The target is a Knr4/Smi1-like domain-containing protein from Methanomicrobiaceae.

Target sequence: MLAMKKIHWENTEKKRDDFDELIPCIEKAFLLTFPEDFKTCAIENGGGSPSPCRFNVENKKEKKFTKLLSLNPRSKDFFWRHYVAAGWHPLGYRGDPYPIAQDAEGNYICLDYEGCYPPKIVYVTAKWATTGWKTIISDSFSAFLKMLY

Starting nanobody, numbered sequentially along the chain: QVQLVESGGGSVQAGGSLRLSCAASGKTSSINEMGWFRQAPGKEREGVAALLRSYGLTYYADSVKGRFTVSLDNAKNTVYLQMNSLKPEDTALYYCAALELTRKNDYGHSSTDYWGQGTQVTVSA

Predicted complex (target, then binder):
């Protein structure tokens, strides 16, 4: 199965030498624990684009994973910048998911902490607060990556 | 538990400047980020600018980038929005918002948002 899921990452950001110390600080600042499978991948491949990149939402609609968001606060693709754009709700607490990747349409693959830990992987339109709903893709980031074709 | 009071709105001609202030009071220690939203008549509320307190990071909507600057005075718990080169399309009711995070469990948090009453900005041609 690992050979079938060999993923090539292009255009990754330079890995920060201090990520081991930085990521716990980010987790403390957001009061979140990132799942280890996502964290390991994001350290190495943040900002990058996977190949293969296709996945299905609701078994009917093909999407293309184009960018893994960054855990580097200096990155233009630091996940918080996308979180503000996609999921920061002015109308109350809704347990908004945290974006960790973007698709070719500008919509998001997110960690969803609303139910339990580890967080589920959900698909969210960029304007879901007004028009869309989150859709569960998989039970973990690793399971999501295995879906890419 | 957190109250936000905006000030500094008003009317200005295109090309002018205004500075909005938002003073936060109450139990502000759990506020993780603060920001500005706006709503023009007949349009949905949109984010204008945000500031993450932990890293002093800023975010700006594309429509205001380069013209608006958000800043925070931690001693006064006050966030500012400096608006320069104003255009008629910047006319809106501007809201201050704050996001409180609290620990839910070992893995995640609960969030609560607070809103001010809004301050009107009107930019005439």
């Amino acid at each position: 199965m690992l050979a079938m899921k060999k993923i090539h990452w292009e255009n990754t950001e330079k890995k920060r030498d201090d990520f081991d110390e930085l990521i716990p600080c980010i987790e403390k600042a957001f009061l979140l624990t990132f799942p280890e499978d996502f964290k390991t991948c994001a350290i190495e491949n943040g900002g990058g684009s996977p190949s293969p990149c296709r996945f299905n939402v609701e078994n009917k609609k093909e999407k293309k994973f184009t960018k893994l968001l960054s855990l580097n606060p200096r990155s233009k693709d630091f996940f918080w910048r996308h979180y503000v754009a996609a999921g920061w709700h002015p109308l109350g607490y809704r347990g908004d998911p945290y974006p960790i990747a973007q698709d070719a349409e500008g919509n998001y693959i997110c960690l969803d902490y609303e139910g339990c830990y580890p967080p589920k992987i959900v698909y969210v339109t960029a304007k879901w607060a007004t028009t869309g709903w989150k859709t569960i893709i998989s039970d973990s980031f690793s399971a999501f990556l295995k879906m890419l074709y | 538990q957190v109250q936000l009071v905006e000030s500094g709105g008003g009317s200005v001609q295109a090309g002018g400047s205004l500075r909005l202030s938002c003073a936060a009071s109450g139990k502000t220690s759990s506020i993780n980020e603060m920001g500005w939203f706006r709503q023009a008549p007949g349009k949905e509320r949109e984010g204008v600018a945000a500031l993450l307190r932990s890293y002093g990071l800023t975010y700006y909507a594309d429509s205001v980038k380069g013209r608006f600057t958000v800043s925070l005075d931690n001693a006064k718990n006050t966030v500012y929005l400096q608006m320069n080169s104003l255009k008629p399309e910047d006319t809106a009711l501007y809201y201050c918002a704050a996001l409180e995070l609290t620990r839910k469990n070992d893995y995640g948090h609960s969030s609560t948002d607070y809103w001010g009453q809004g301050t009107q900005v009107t930019v005439s041609a």

All structures and effects on binding described here are computed rather than measured, and may be mistaken.

The first mutant, Y107K+H109S in the binder's CDR3, leaves the modelled interaction about the same. K107 keeps the hydrogen bond to target T33, which runs between backbones and needs no particular side chain. S109 loses a backbone bond to target L31 but, like the histidine, bonds to target Y98 and the F30 backbone. The starting sequence remains the working design.

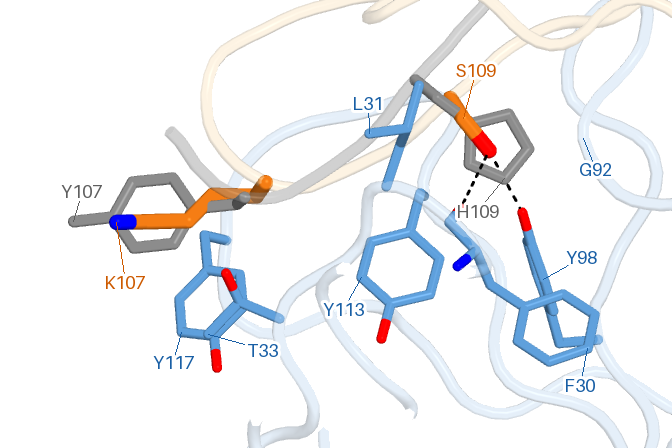
Y107K and H109S near target F30, L31, T33, Y98 and Y117, with old side chains gray, new ones orange and target residues blue. Throughout, dashed lines are the polar contacts of just the one model drawn; some don't hold up in repeat predictions, and the text doesn't count them.

L57M+Y107F is neither favored nor disfavored by the calculation. In CDR2, M57 still lies against target P73 and F78 but loses W80. F107 holds the backbone bond to target T33 and the contact with Y117, so the tyrosine hydroxyl appears dispensable. Neither change is kept.

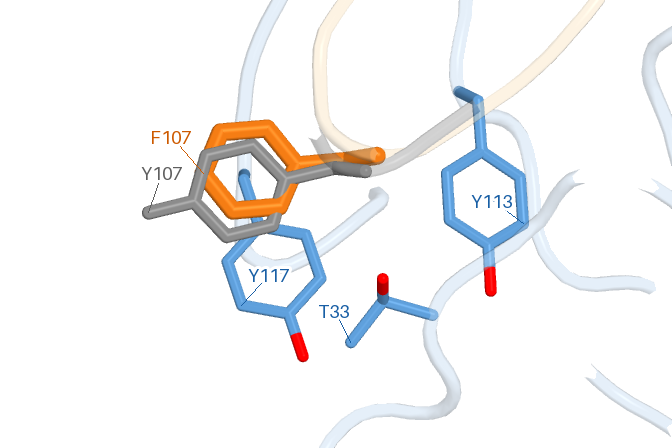
Y107F beside target T33, Y113 and Y117.

With E33T+L57I, the modelled interaction gets stronger. In CDR1, threonine preserves the glutamate's hydrogen bond to target W80 and its packing against W80 and W88. I57, like the leucine, meets target P73, F78 and W80. Elsewhere, binder N32 gains a bond to the target A29 backbone, and binder L99 reaches target Y83. A small, neutral polar residue may suit the two tryptophans better than a carboxylate, which is costly to bury, but the effects of the two changes cannot be separated. Both enter the working design.

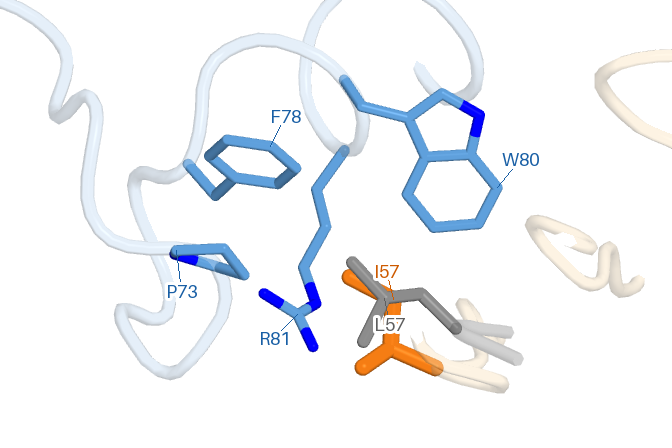
L57I among target P73, F78, W80 and R81.

Y59S+T112D makes little difference to the calculation. The CDR2 tyrosine covers target W80, V84 and A85, whereas serine reaches only W80, and the contacts do not explain why this loss is tolerated. CDR3 position 112 has no stable partner as either residue. The working design is unchanged.

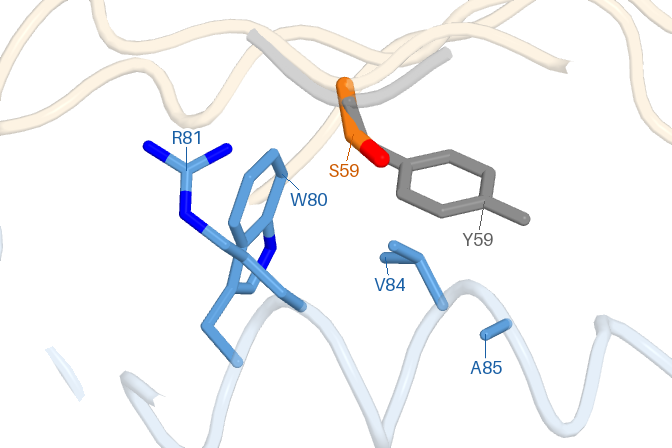
Y59S beside target W80, R81, V84 and A85.

For L51I+L99I, the modelled interaction holds level. CDR2 position 51 only grazes target W80 before and after. In CDR3, I99 gives up target Y83 and W88 for L91, perhaps an even trade of hydrophobic surfaces. The pair is not carried forward.

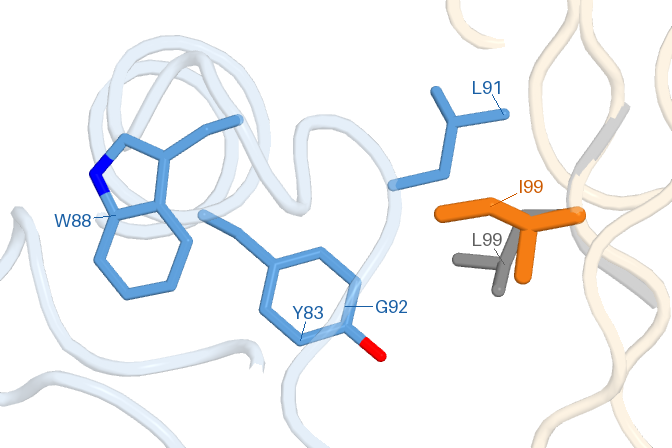
L99I with target Y83, W88 and L91.

Y55F+D113I is favored by the calculation. Y55 in CDR2 rests only on target P73 at this stage, while phenylalanine also reaches L22, C25 and I26 on a target helix. In CDR3, D113 hydrogen-bonds to target H89, and isoleucine instead lies against W88. Both changes remove a polar group and add nonpolar contact, which plausibly outweighs the lost hydrogen bonds, including those from binder D106 and H109 to target T33 and Y98. Neither can be credited alone, and the working design becomes E33T+Y55F+L57I+D113I.

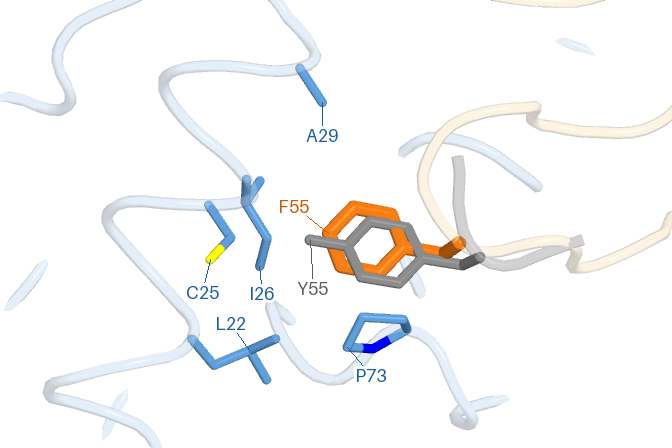
Y55F among target L22, C25, I26, A29 and P73.

The modelled interaction gets much weaker with L52Y+L101Q. The two leucines, in CDR2 and CDR3, both press against target F30, and neither replacement does. Y52 retains target W80, while Q101 only brushes L31 and Y83. Binder T33 also loses its hold on target W80, and binder N32 its bond to target A29. New framework contacts around target W88 to P90 suggest a shifted binder, though the bulkier tyrosine, the polar glutamine or both could be responsible. The leucines stay.

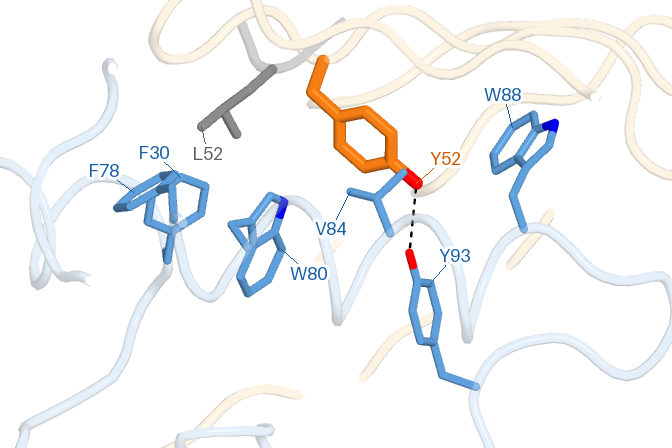
L52Y near target F30, F78, W80 and W88.

F55W+S110Y comes out about even with the working design in the calculation. W55 keeps all the phenylalanine's partners and adds target A29, so this patch seems to have room for a larger ring. In CDR3, S110 scarcely meets target D96, whereas tyrosine lies against R94. The added contacts bring no clear predicted gain, and neither change is adopted.

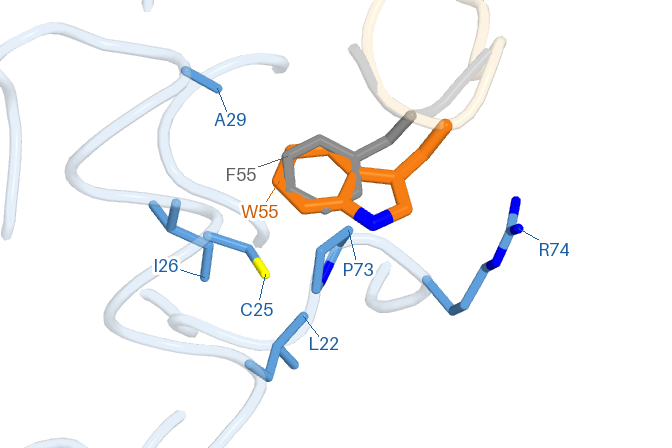
F55W with target L22, C25, I26, A29 and P73.

The calculation disfavors T33I+I113V. I33 still sits against target W80 and W88 but has no hydroxyl to bond with W80. V113 contacts target P90 in place of W88, and binder L99 loses W88 too. The missing hydrogen bond and thinner cover of that tryptophan are both plausible causes. T33 and I113 are retained.

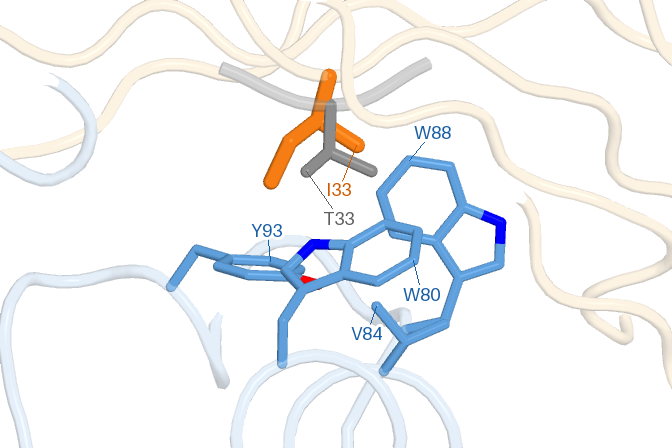
T33I beside target W80, V84 and W88.

With I57W+S111R, the modelled interaction gets weaker. W57 keeps target P73 and F78 but loses W80, and nearby binder F55 loses target I26. In CDR3, S111 hydrogen-bonds to target D96 through both backbone and side chain, while arginine forms a salt bridge with D96 and a hydrogen bond to Y83. These contacts look attractive, so crowding by the tryptophan is a possible cause, although a cost from arginine cannot be excluded. The mutant is set aside.

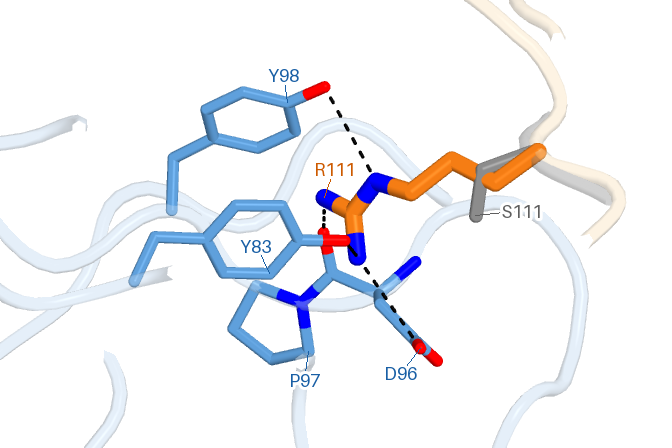
S111R near target Y83, D96 and Y98.

F55L+I113Y is disfavored by the calculation. L55 touches target A29 and F78, leaving the L22, C25, I26 and P73 patch that the phenylalanine covers. Binder Y113 keeps target W88 and adds hydrogen bonds to Y83 and D96, while binder L99 loses target Y83. Hydrophobicity without a broad ring may be insufficient at 55, but the tyrosine could share the blame. Neither change is kept.

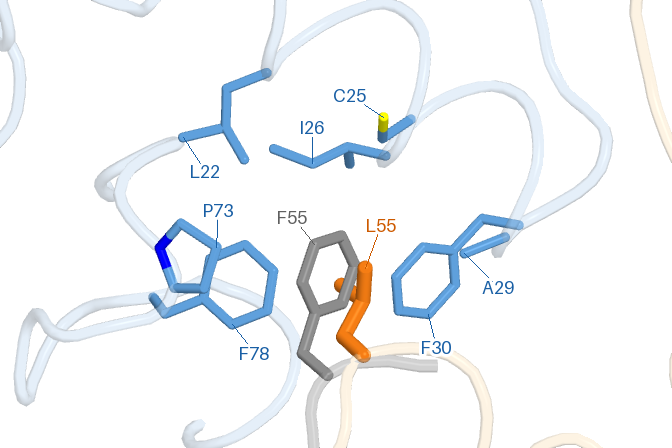
F55L among target L22, C25, I26, A29, P73 and F78.

A98G+S111G leaves the modelled interaction essentially unchanged. CDR3 position 98 is only marginally in contact with target W88 either way. G111 loses the side-chain bond to target D96 but keeps the backbone one, suggesting that the serine hydroxyl contributes little. The working design stands.

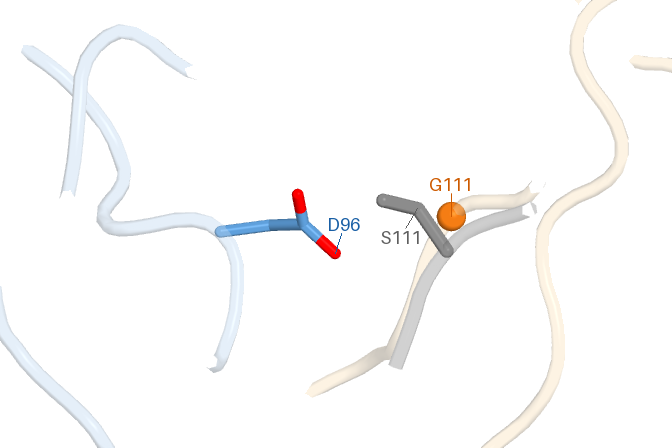
S111G beside target D96.

T33P+R103A is strongly disfavored by the calculation. P33 still touches target W80 and W88 but makes no hydrogen bond to W80. Binder N32 loses its bond to target A29, and binder L99 its contact with target Y83. CDR3 position 103 merely skims target L31 as either residue, so proline is the likelier cause: it lacks both a hydroxyl and a backbone NH, and its ring may distort CDR1. Both changes are dropped.

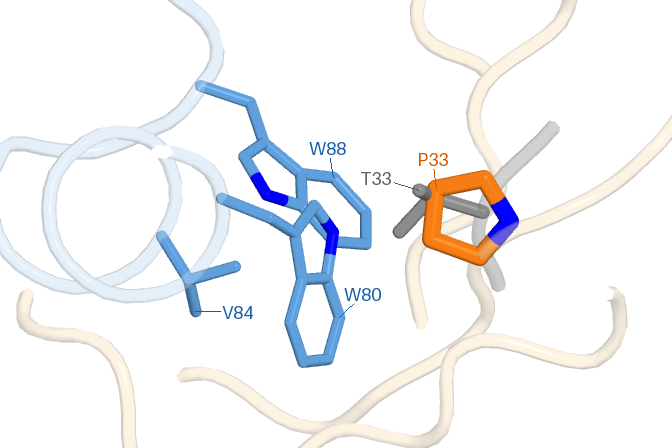
T33P with target W80, V84 and W88.

The modelled interaction weakens with G35A+I57Y. G35 in CDR1 lies at the edge of target W88, and alanine has no lasting contact. Y57 keeps target P73 but exchanges F78 and W80 for R74, while binder F55 loses target P73. Methionine at 57 also loses W80 without a net penalty, so aromatic bulk is a better guess than that loss alone, although the added methyl at 35 may matter too. The working design keeps G35 and I57.

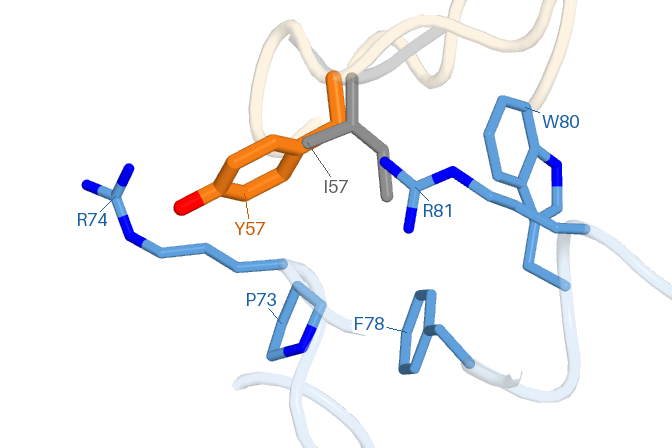
I57Y among target P73, R74, F78 and W80.

H109S+S110R is neutral in the calculation. H109 now only rests against target L31, and serine adds hydrogen bonds to target Y98 and the F30 and L31 backbones. R110, like the serine before it, hardly engages target D96. The new bonds may do little more than replace bonds to water, and the pair is not taken up.

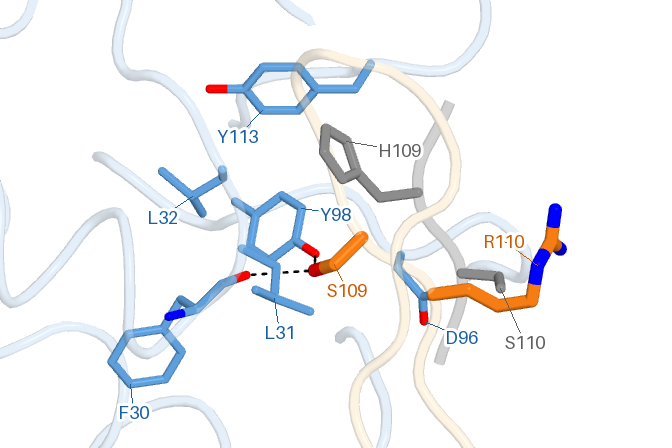
H109S and S110R near target F30, L31, D96 and Y98.

With L51F+L101R, the modelled interaction is about as strong as before. Position 51 remains peripheral to target W80. R101 preserves the leucine's contact with target F30, presumably through its long aliphatic stem, and adds a hydrogen bond to target Y98. Set beside the glutamine tried earlier, this suggests that reaching F30 matters more than being wholly nonpolar. The working design is left as it is.

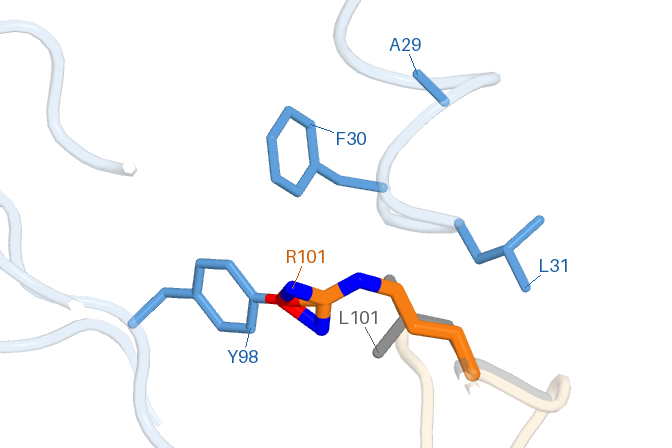
L101R beside target F30, L31 and Y98.

The calculation shows no clear preference for or against Y107N+I113V. Binder Y107 only grazes target Y113, while asparagine lies against target Y113 and Y117 and makes a backbone bond with target T33. Binder V113 keeps target W88 here. This tolerance of valine points to T33I as the likelier liability in T33I+I113V. Neither change is carried forward.

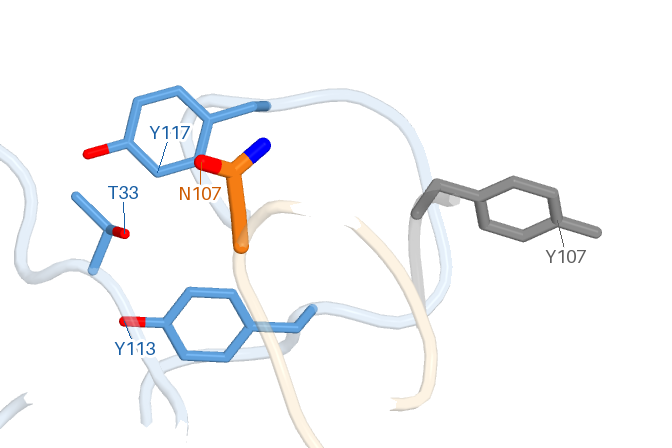
Y107N near target T33, Y113 and Y117, with the old binder laid onto the new pose.

The best design overall is E33T+Y55F+L57I+D113I, whose modelled interaction is much stronger than that of the starting nanobody and whose interface is predicted with confidence.

Final sequence: QVQLVESGGGSVQAGGSLRLSCAASGKTSSINTMGWFRQAPGKEREGVAALLRSFGITYYADSVKGRFTVSLDNAKNTVYLQMNSLKPEDTALYYCAALELTRKNDYGHSSTIYWGQGTQVTVSA

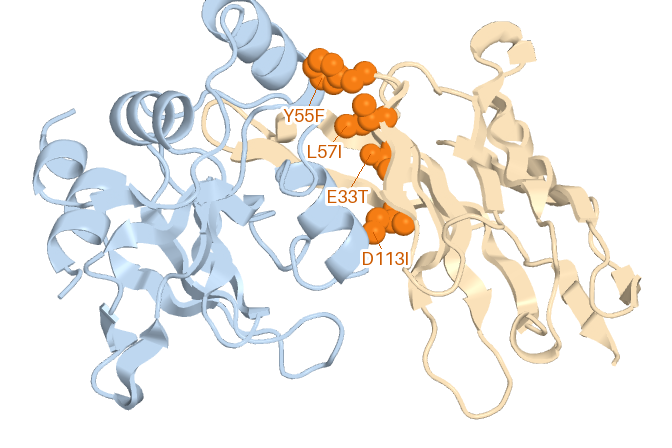
The final complex, with the target pale blue, the binder pale orange and the side chains of E33T, Y55F, L57I and D113I as orange spheres.

The predictions favor a binder that covers the target's aromatic F30, W80 and W88 and the nonpolar patch of L22, C25, I26 and P73. On the binder, they prefer a small polar residue at 33, such as threonine, that can hydrogen-bond to target W80. They also prefer phenylalanine or tryptophan at 55, a medium aliphatic residue such as isoleucine at 57, and isoleucine or valine at 113 against target W88. Leucine at 52 and leucine or arginine at 101 maintain the cover of target F30.

The changes to avoid are isoleucine or proline at 33, large aromatics at 57, and the combinations L52Y+L101Q and F55L+I113Y. Because every change is made as part of a pair, preferences at single positions remain inferences. Binder positions 51, 107, 109 and 110 tolerate varied side chains, and extra contacts from the CDR3 positions among them bring no clear predicted gain.